The starting design was a 116-residue nanobody (VHH), modelled against a patch of helices and loops on its target, a DUF7793 domain-containing protein.

Target sequence: MKRIVETEWTTMWLENDILFFVWKEGISIDLSGAKKTVARRMLLQQGKPYRILCNINGVRHIEKEAWHFLSGEGAELVEELVLVAATPLERVFSKYISTRLRSAPIKVFPDMETARKYLMQHR

Starting design: QVQLQESGGGLVQPGGSLRLSCAASGDTSSIYFMGWYRQSPGKQRELVATIASRGRKYHVYSVKGRFTISRENAKNAWYLQMNSLKPEDTGVYYCHAFGSDAPRSWGQGTQVTVSS

A model of the two together, with the target as the first chain:
Amino acid sequence: MKRIVETEWTTMWLENDILFFVWKEGISIDLSGAKKTVARRMLLQQGKPYRILCNINGVRHIEKEAWHFLSGEGAELVEELVLVAATPLERVFSKYISTRLRSAPIKVFPDMETARKYLMQHR
Amino acid sequence: QVQLQESGGGLVQPGGSLRLSCAASGDTSSIYFMGWYRQSPGKQRELVATIASRGRKYHVYSVKGRFTISRENAKNAWYLQMNSLKPEDTGVYYCHAFGSDAPRSWGQGTQVTVSS
């Protein structure tokens, strides 16, 4: 049975040694929310790095401080980051993440199915 | 807040062993995992091993089979047993706590030097 972790901002779960990290529709992310969400991710990870599928579809806004946290300290235990970014705005966010995340390789896909295929085939 | 103190570093010949210790003081109840990291000259700090609050251990591939992370709850201490040391293991070793609060706690570091 798949254990799903829900927060105010995200839905997370482990499946086939991949951590799925899906932001909820229409949210704005501040530093407090980013810290709480990462803390829940870390609790799920139990000290093990994972390849992470991160879906940012529907995210409305990321505050500057939240952004710095997520791309730095908040990226701890990320083995590889796979972003799902469908809209032009989300593609802009993915570009900024790609230039700032130095601790792990990053790839960007337009949808969940394509991202999931990539992760399953390369693992 | 958690305060961390590393010890046990030193100079050792290749093939030798060292045991690093990390003593924690303050409130440790919110810690999800403790980890050892190392920083070699000119490189970024890198993960070596972790131990979760429930006891699950993780070791990076380059040290697996040679290093073992452990915890002694009675002493509020964590250890890194390092066997079969190689020159590439040289660096400053840090213990690190991650939990529900930010910023994350780091120790001061202990130098490990592996050379003939």
């Amino acid at each position: 049975m798949k254990r799903i972790v829900e927060t105010e901002w995200t839905t997370m779960w482990l499946e086939n040694d991949i951590l799925f990290f899906v932001w909820k529709e229409g949210i704005s992310i501040d530093l407090s929310g980013a810290k709480k969400t990462v803390a829940r991710r870390m609790l799920l990870q139990q000290g093990k790095p994972y390849r992470i599928l991160c879906n940012i579809n529907g995210v409305r806004h990321i505050e500057k401080e939240a952004w710095h946290f997520l791309s730095g300290e908040g990226a701890e235990l990320v083995e590889e980051l796979v972003l799902v970014a469908a809209t032009p705005l989300e593609r802009v966010f993915s570009k900024y993440i790609s230039t700032r995340l130095r601790s792990a390789p990053i790839k960007v896909f337009p949808d969940m199915e394509t991202a999931r295929k990539y992760l399953m085939q390369h693992r | 807040q958690v305060q961390l103190q590393e010890s046990g570093g030193g100079l050792v010949q290749p093939g030798g062993s060292l045991r690093l210790s990390c003593a924690a003081s303050g409130d440790t109840s919110s810690i999800y995992f403790m980890g050892w990291y190392r920083q070699s000259p000119g490189k970024q700090r890198e993960l070596v091993a972790t131990i979760a609050s429930r006891g699950r251990k993780y070791h990076v591939y380059s040290v697996k089979g040679r290093f073992t992370i452990s915890r002694e709850n009675a002493k509020n201490a964590w250890y890194l047993q390092m066997n079969s040391l190689k020159p590439e293991d040289t660096g400053v070793y840090y213990c690190h706590a991650f939990g529900s609060d930010a910023p994350r706690s780091w120790g001061q570091g202990t130098q490990v030097t592996v050379s003939s």

The binder's CDR1 supplied two aromatic side chains: Y32 lay against target A39, M42 and L43, and F33 against target M42, G47 and L77 (numbering is sequential along each chain). Binder T50, A52 and Y58 of CDR2, with framework L47, lined the target loop from Q46 to P49. Framework Y37 and CDR3 H96 formed hydrogen bonds to target E76. Also in CDR3, F98 touched target M42, and R104 made a salt bridge with target E73. All structures and binding changes described here are computational predictions, not experimental observations.

The first design carried the CDR2 replacement Y58->N, removing a tyrosine that rested on target K48 and P49. It was predicted to associate with the target far less readily than its parent, the best design up to that point. No reliable bound structure emerged. Asparagine was probably too short and polar to cover the proline as an aromatic ring could.

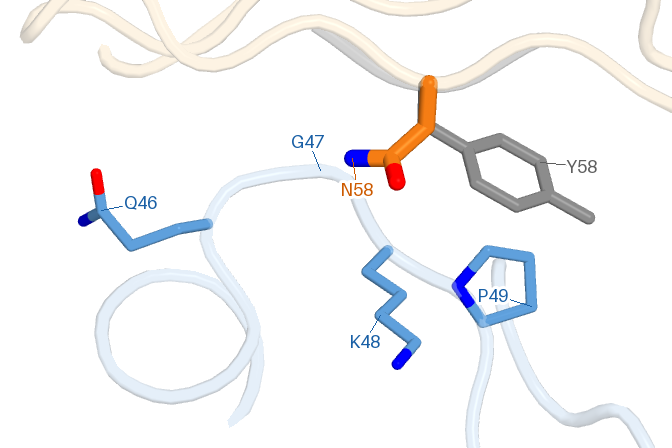
Y58->N overlaid on the parent's pose near target K48 and P49, with the old side chain gray, the new one orange and target residues blue. Each close-up shows one of several predicted models, with close polar atoms joined by dashes; some don't hold up in repeat predictions, and the text doesn't count them.

The replacement R54->I changed a CDR2 arginine that only grazed target Q46. According to the prediction, it made the binder better at holding the target. The isoleucine packed against Q46, suggesting that a compact nonpolar group fitted the glutamine's carbon chain better than a long, flexible, charged one. This design became the parent.

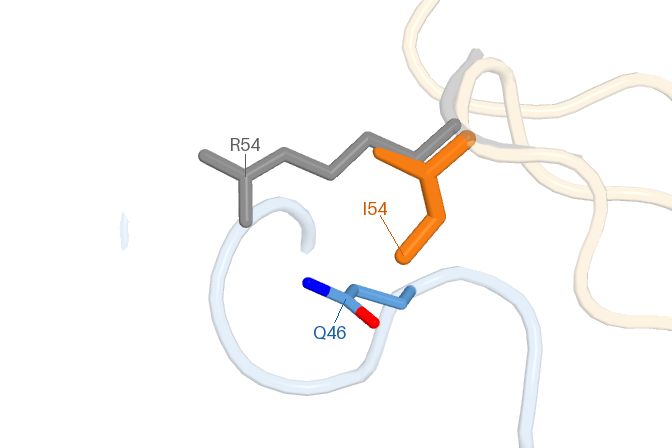
R54->I beside target Q46.

In R56->D, aspartate took the place of a CDR2 arginine that lightly brushed target Q45, Q46, K48 and Y50. The computed outcome was a large loss of binding. The binder could not be placed with confidence, and the parent was kept. Such faint contacts did not explain the size of the loss, although the charge reversal may have contributed.

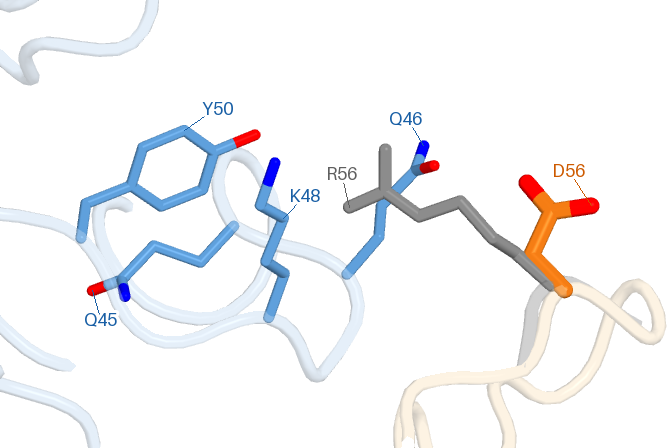
R56->D overlaid on the parent's pose near target Q45, Q46, K48 and Y50.

The next design, F98->H, altered the CDR3 phenylalanine lying against target M42. Its complex was expected to form less readily than the parent's. The histidine touched target E76 instead, and binder Y32 and F33 also lost their packing with M42. The phenylalanine, which was retained, may therefore have organized a hydrophobic cluster around the methionine.

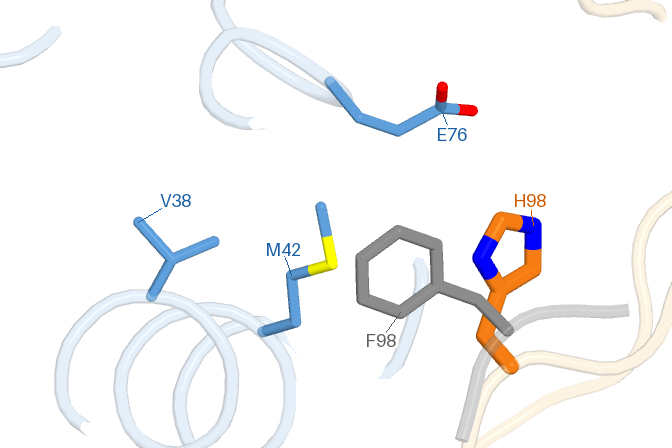
F98->H with target V38, M42 and E76.

The binder was then modified by F33->N, at the CDR1 ring that contacted target M42, G47 and L77. Its predicted affinity fell sharply. No dependable pose was found, and the parent stood. A small amide was presumably a poor partner for the nonpolar methionine and leucine.

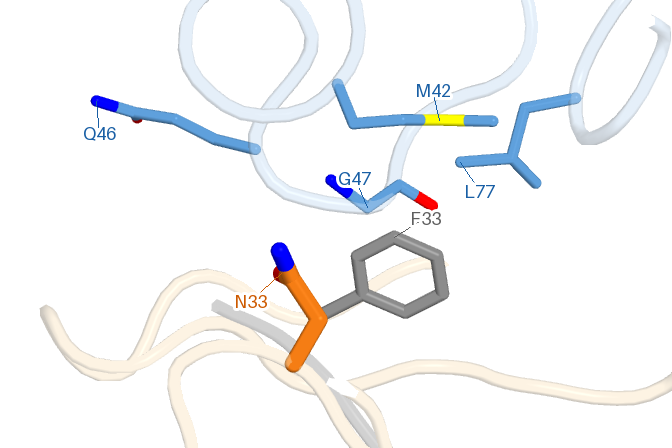
F33->N overlaid on the parent's pose near target M42, G47 and L77.

The replacement T50->R changed the CDR2 threonine that sat against target G47 and hydrogen-bonded to its backbone. The variant was predicted to associate much less readily than the parent and was set aside. Its bound position was uncertain, but arginine probably could neither fit so close to the loop nor reproduce the hydroxyl's hydrogen bond.

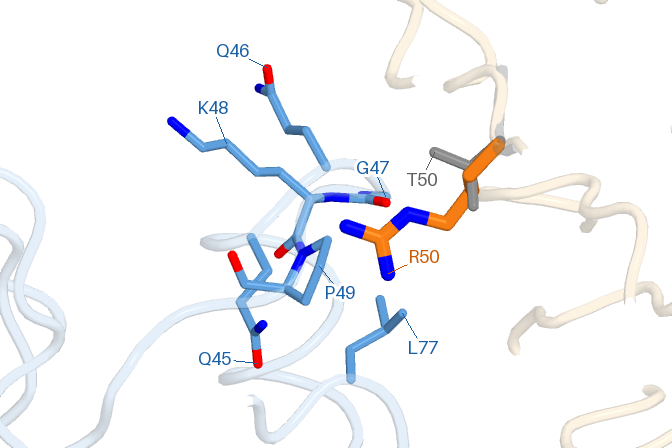
T50->R overlaid on the parent's pose near target Q46, G47 and K48.

With Y58->R, arginine replaced the CDR2 tyrosine, which in the current parent packed against target P49. The prediction made this binder far worse at holding the target. It gave no trustworthy pose, and the tyrosine stayed. Arginine's flat but charged tip apparently could not substitute for an aromatic face against proline.

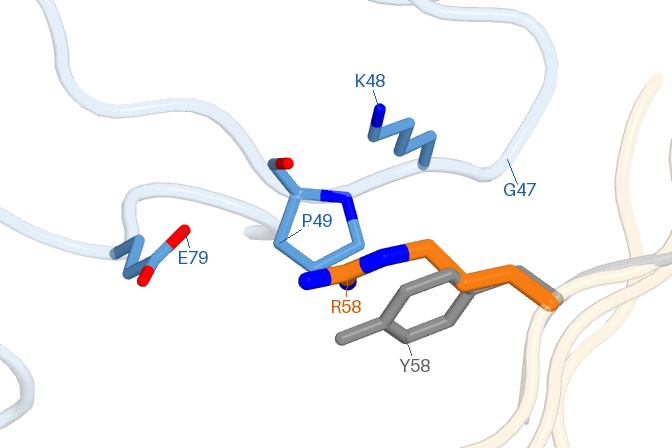
Y58->R overlaid on the parent's pose near target K48, P49 and E79.

The design Y58->L exchanged the same ring over target P49 for an aliphatic side chain. The modelled result was a large loss of binding. No bound arrangement was well supported, and the parent was unchanged. Hydrophobicity alone seemed insufficient here, pointing to the tyrosine's shape or reach.

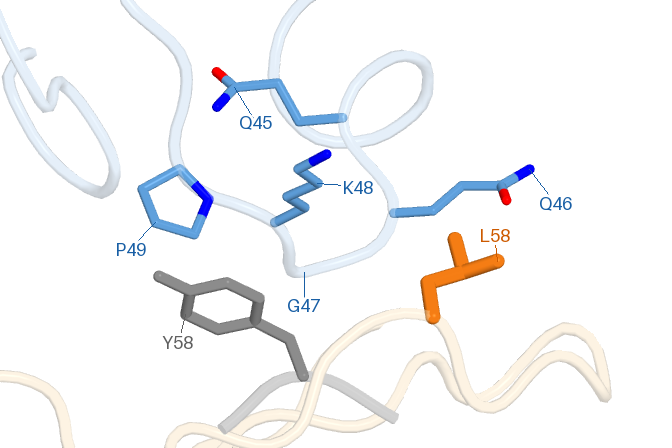
Y58->L overlaid on the parent's pose along target Q45 to P49.

In Y58->K, the tyrosine covering target P49 became a flexible, positively charged lysine. The complex was expected to form far less readily than the parent's. Its geometry could not be settled, and the design was dropped. Together with asparagine, arginine and leucine, this suggested a preference for the ring itself, consistent with the common stacking of aromatic residues on proline.

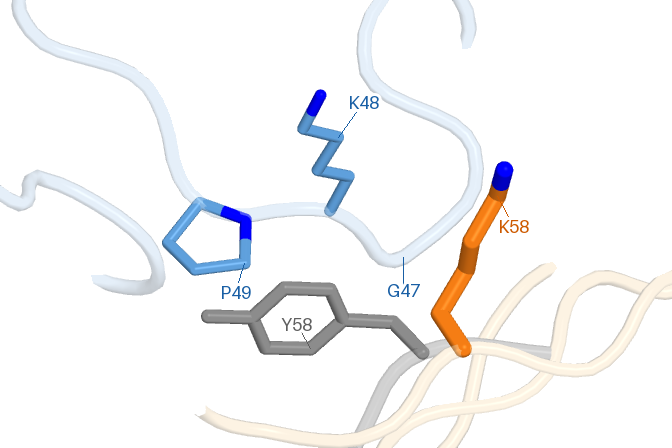
Y58->K overlaid on the parent's pose near target G47, K48 and P49.

The replacement R56->E put glutamate where the CDR2 arginine skimmed target Q45, Q46, K48 and Y50. Predicted affinity dropped steeply. No reliable pose resulted, and the parent remained. Both acids had now fared alike despite their different lengths, which implied that negative charge was unfavorable here, even with target K48 nearby.

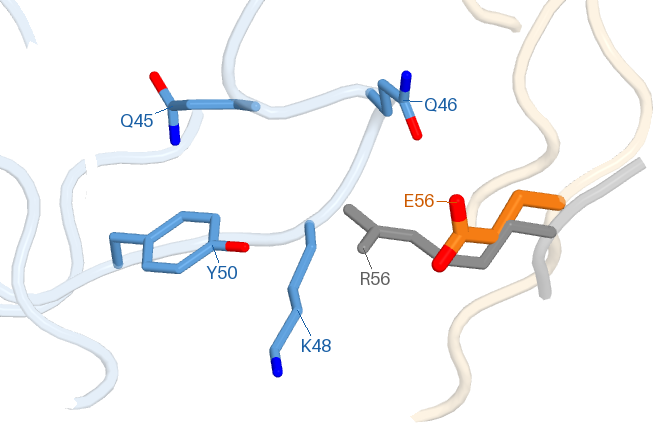
R56->E with target Q45, Q46, K48 and Y50.

In F33->R, arginine replaced the CDR1 phenylalanine that spanned target M42, G47 and L77. This variant was computed to associate far less readily than the parent and was not kept. It had no convincing placement on the target. Neither a small polar residue nor a long charged one had served, so the site probably required a nonpolar surface.

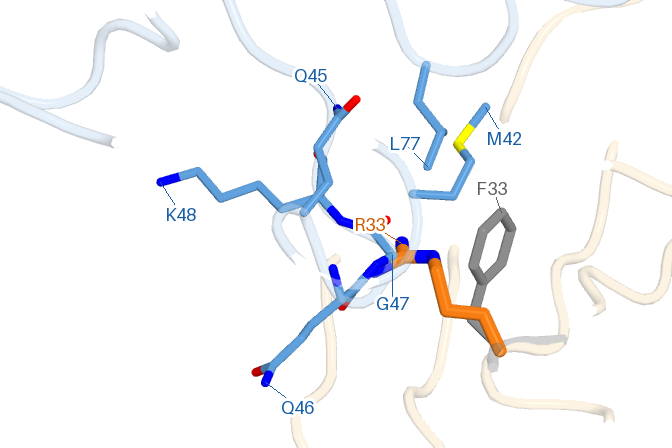
F33->R overlaid on the parent's pose near target M42, G47 and L77.

The design R56->K substituted another basic residue for the arginine at the fringe of target Q45, Q46, K48 and Y50. According to the prediction, the binder was about as good at holding the target as before. Lysine made no persistent target contact, suggesting that positive charge mattered more here than any particular interaction. The parent kept its arginine.

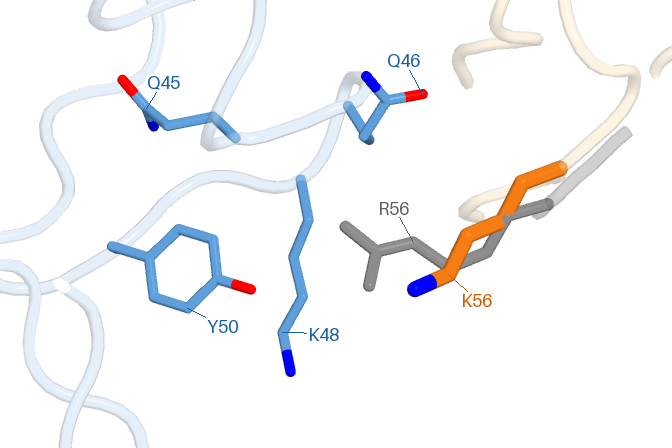
R56->K with target Q45, Q46, K48 and Y50.

The replacement Y32->I changed the CDR1 tyrosine lying on the target helix at A39, M42 and L43. The predicted outcome was a gain in binding. Isoleucine kept the packing with M42 and L43, though not with A39. Elsewhere, binder H96 now packed against target E76, and binder R104 gained a salt bridge to it. The smaller hydrophobic side chain may have let CDR3 settle closer to that glutamate. This design, carrying I32 and I54, became the parent.

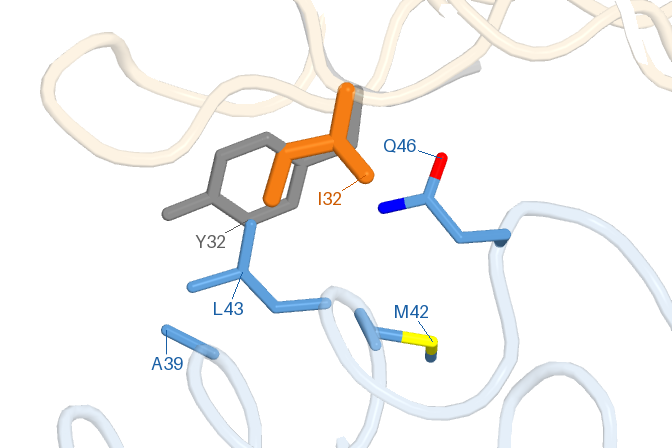
Y32->I with target A39, M42, L43 and Q46.

In R56->Y, an aromatic ring replaced the CDR2 arginine that made glancing contact with target Q45, Q46, K48 and Y50. The complex was expected to form much less readily than the parent's. The new tyrosine packed against target K48, while binder F98 reached target L43 and binder R104 reached target M42. However, binder I32 lost M42, and binder A52 and I54 both lost target Q46. Removing the charge and adding a ring may have shifted the binder away from more useful contacts, and the design was discarded.

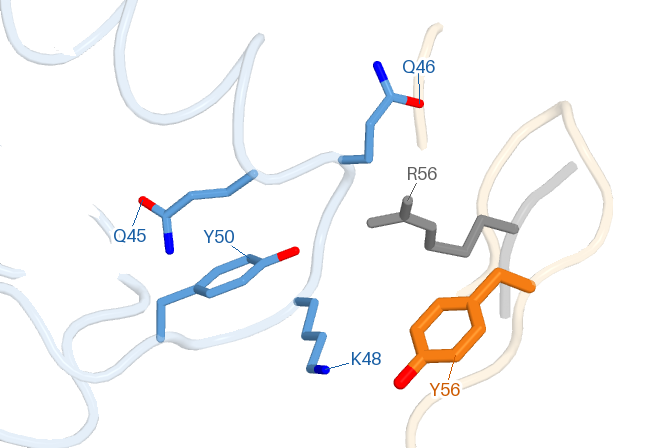
R56->Y with target Q45, Q46, K48 and Y50.

The binder was next modified by A52->V, enlarging the CDR2 alanine that touched target Q46. Its computed affinity fell markedly. Valine still contacted Q46, binder R56 gained packing and a hydrogen bond there, and binder I32 reached target A39. Yet I32 lost target M42, binder I54 lost Q46, and binder H96 lost its hydrogen bond to target E76. The branched side chain was probably too bulky for the site and displaced its neighbors. The parent was retained.

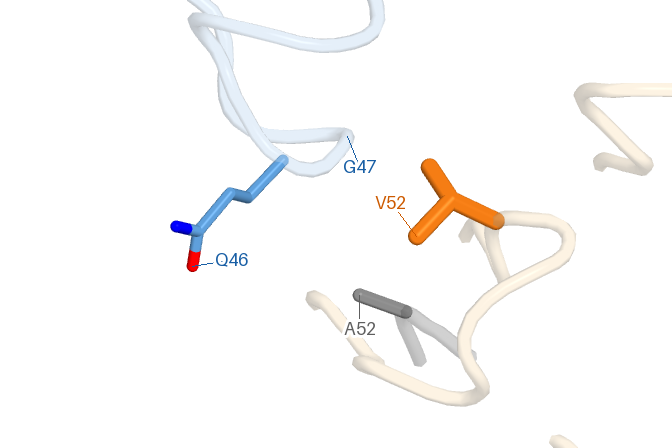
A52->V with target Q46 and G47.

The design A52->S added a hydroxyl to the same alanine beside target Q46. It was predicted to associate more readily than the parent. Serine preserved the packing and added a hydrogen bond to Q46. Binder I32 also gained contact with target A39, while binder R104 lost its salt bridge with target E73. Unlike valine, serine seemed small enough to fit while offering the glutamine a polar partner. It joined I32 and I54 in the new parent.

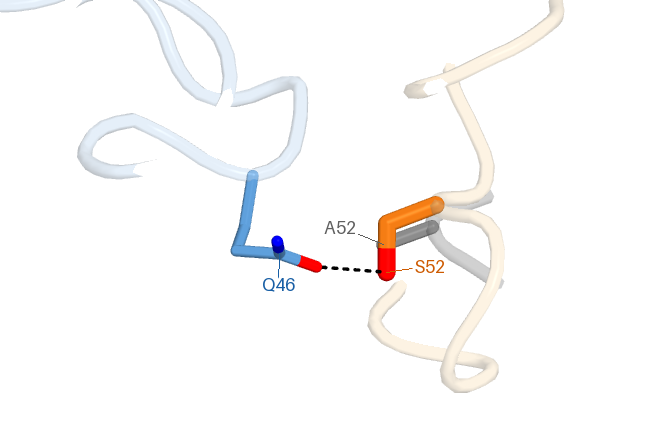
A52->S beside target Q46.

The replacement P103->E changed a CDR3 proline that had no sustained contact with the target. According to the prediction, it made the binder better at holding the target. The glutamate made no stable contact either, but neighboring binder A102 now packed against target K35. The effect was probably indirect: removing proline may have freed the loop, or the negative charge may have drawn it toward the lysine. The replacement was kept.

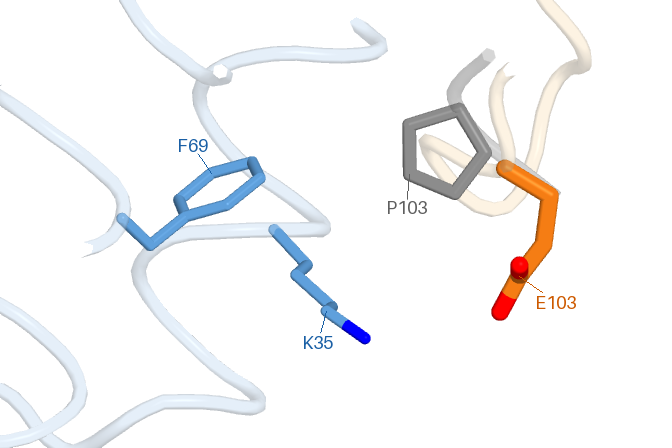
P103->E with target K35 and F69.

The best design overall combined Y32->I, A52->S, R54->I and P103->E. It was predicted to bind far better than the starting design, and its interface was modelled with confidence.

Final design: QVQLQESGGGLVQPGGSLRLSCAASGDTSSIIFMGWYRQSPGKQRELVATISSIGRKYHVYSVKGRFTISRENAKNAWYLQMNSLKPEDTGVYYCHAFGSDAERSWGQGTQVTVSS

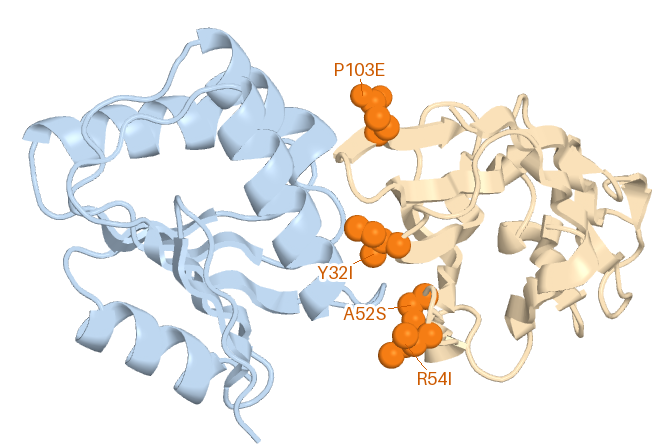
The whole final complex, with the target pale blue, the binder pale orange and the side chains that differ from the start as orange spheres.

Taken together, the predictions favored hydrophobic cover for target A39, M42, L43 and L77, supplied by isoleucine at binder position 32 and phenylalanines at 33 and 98. Along the target's Q46 to P49 loop, they favored a small hydrogen-bonding serine at binder position 52, a nonpolar isoleucine at 54, a threonine at 50 to reach the backbone and an aromatic tyrosine at 58. Target E76 was held by binder Y37, H96 and R104, although these were never varied. At the binder's periphery, a basic residue was preferred at 56, and glutamate over proline at 103. The predictions argued against polar replacements at binder positions 33 and 98, added bulk at 50 and 52, loss of the ring at 58, and acids or tyrosine at 56.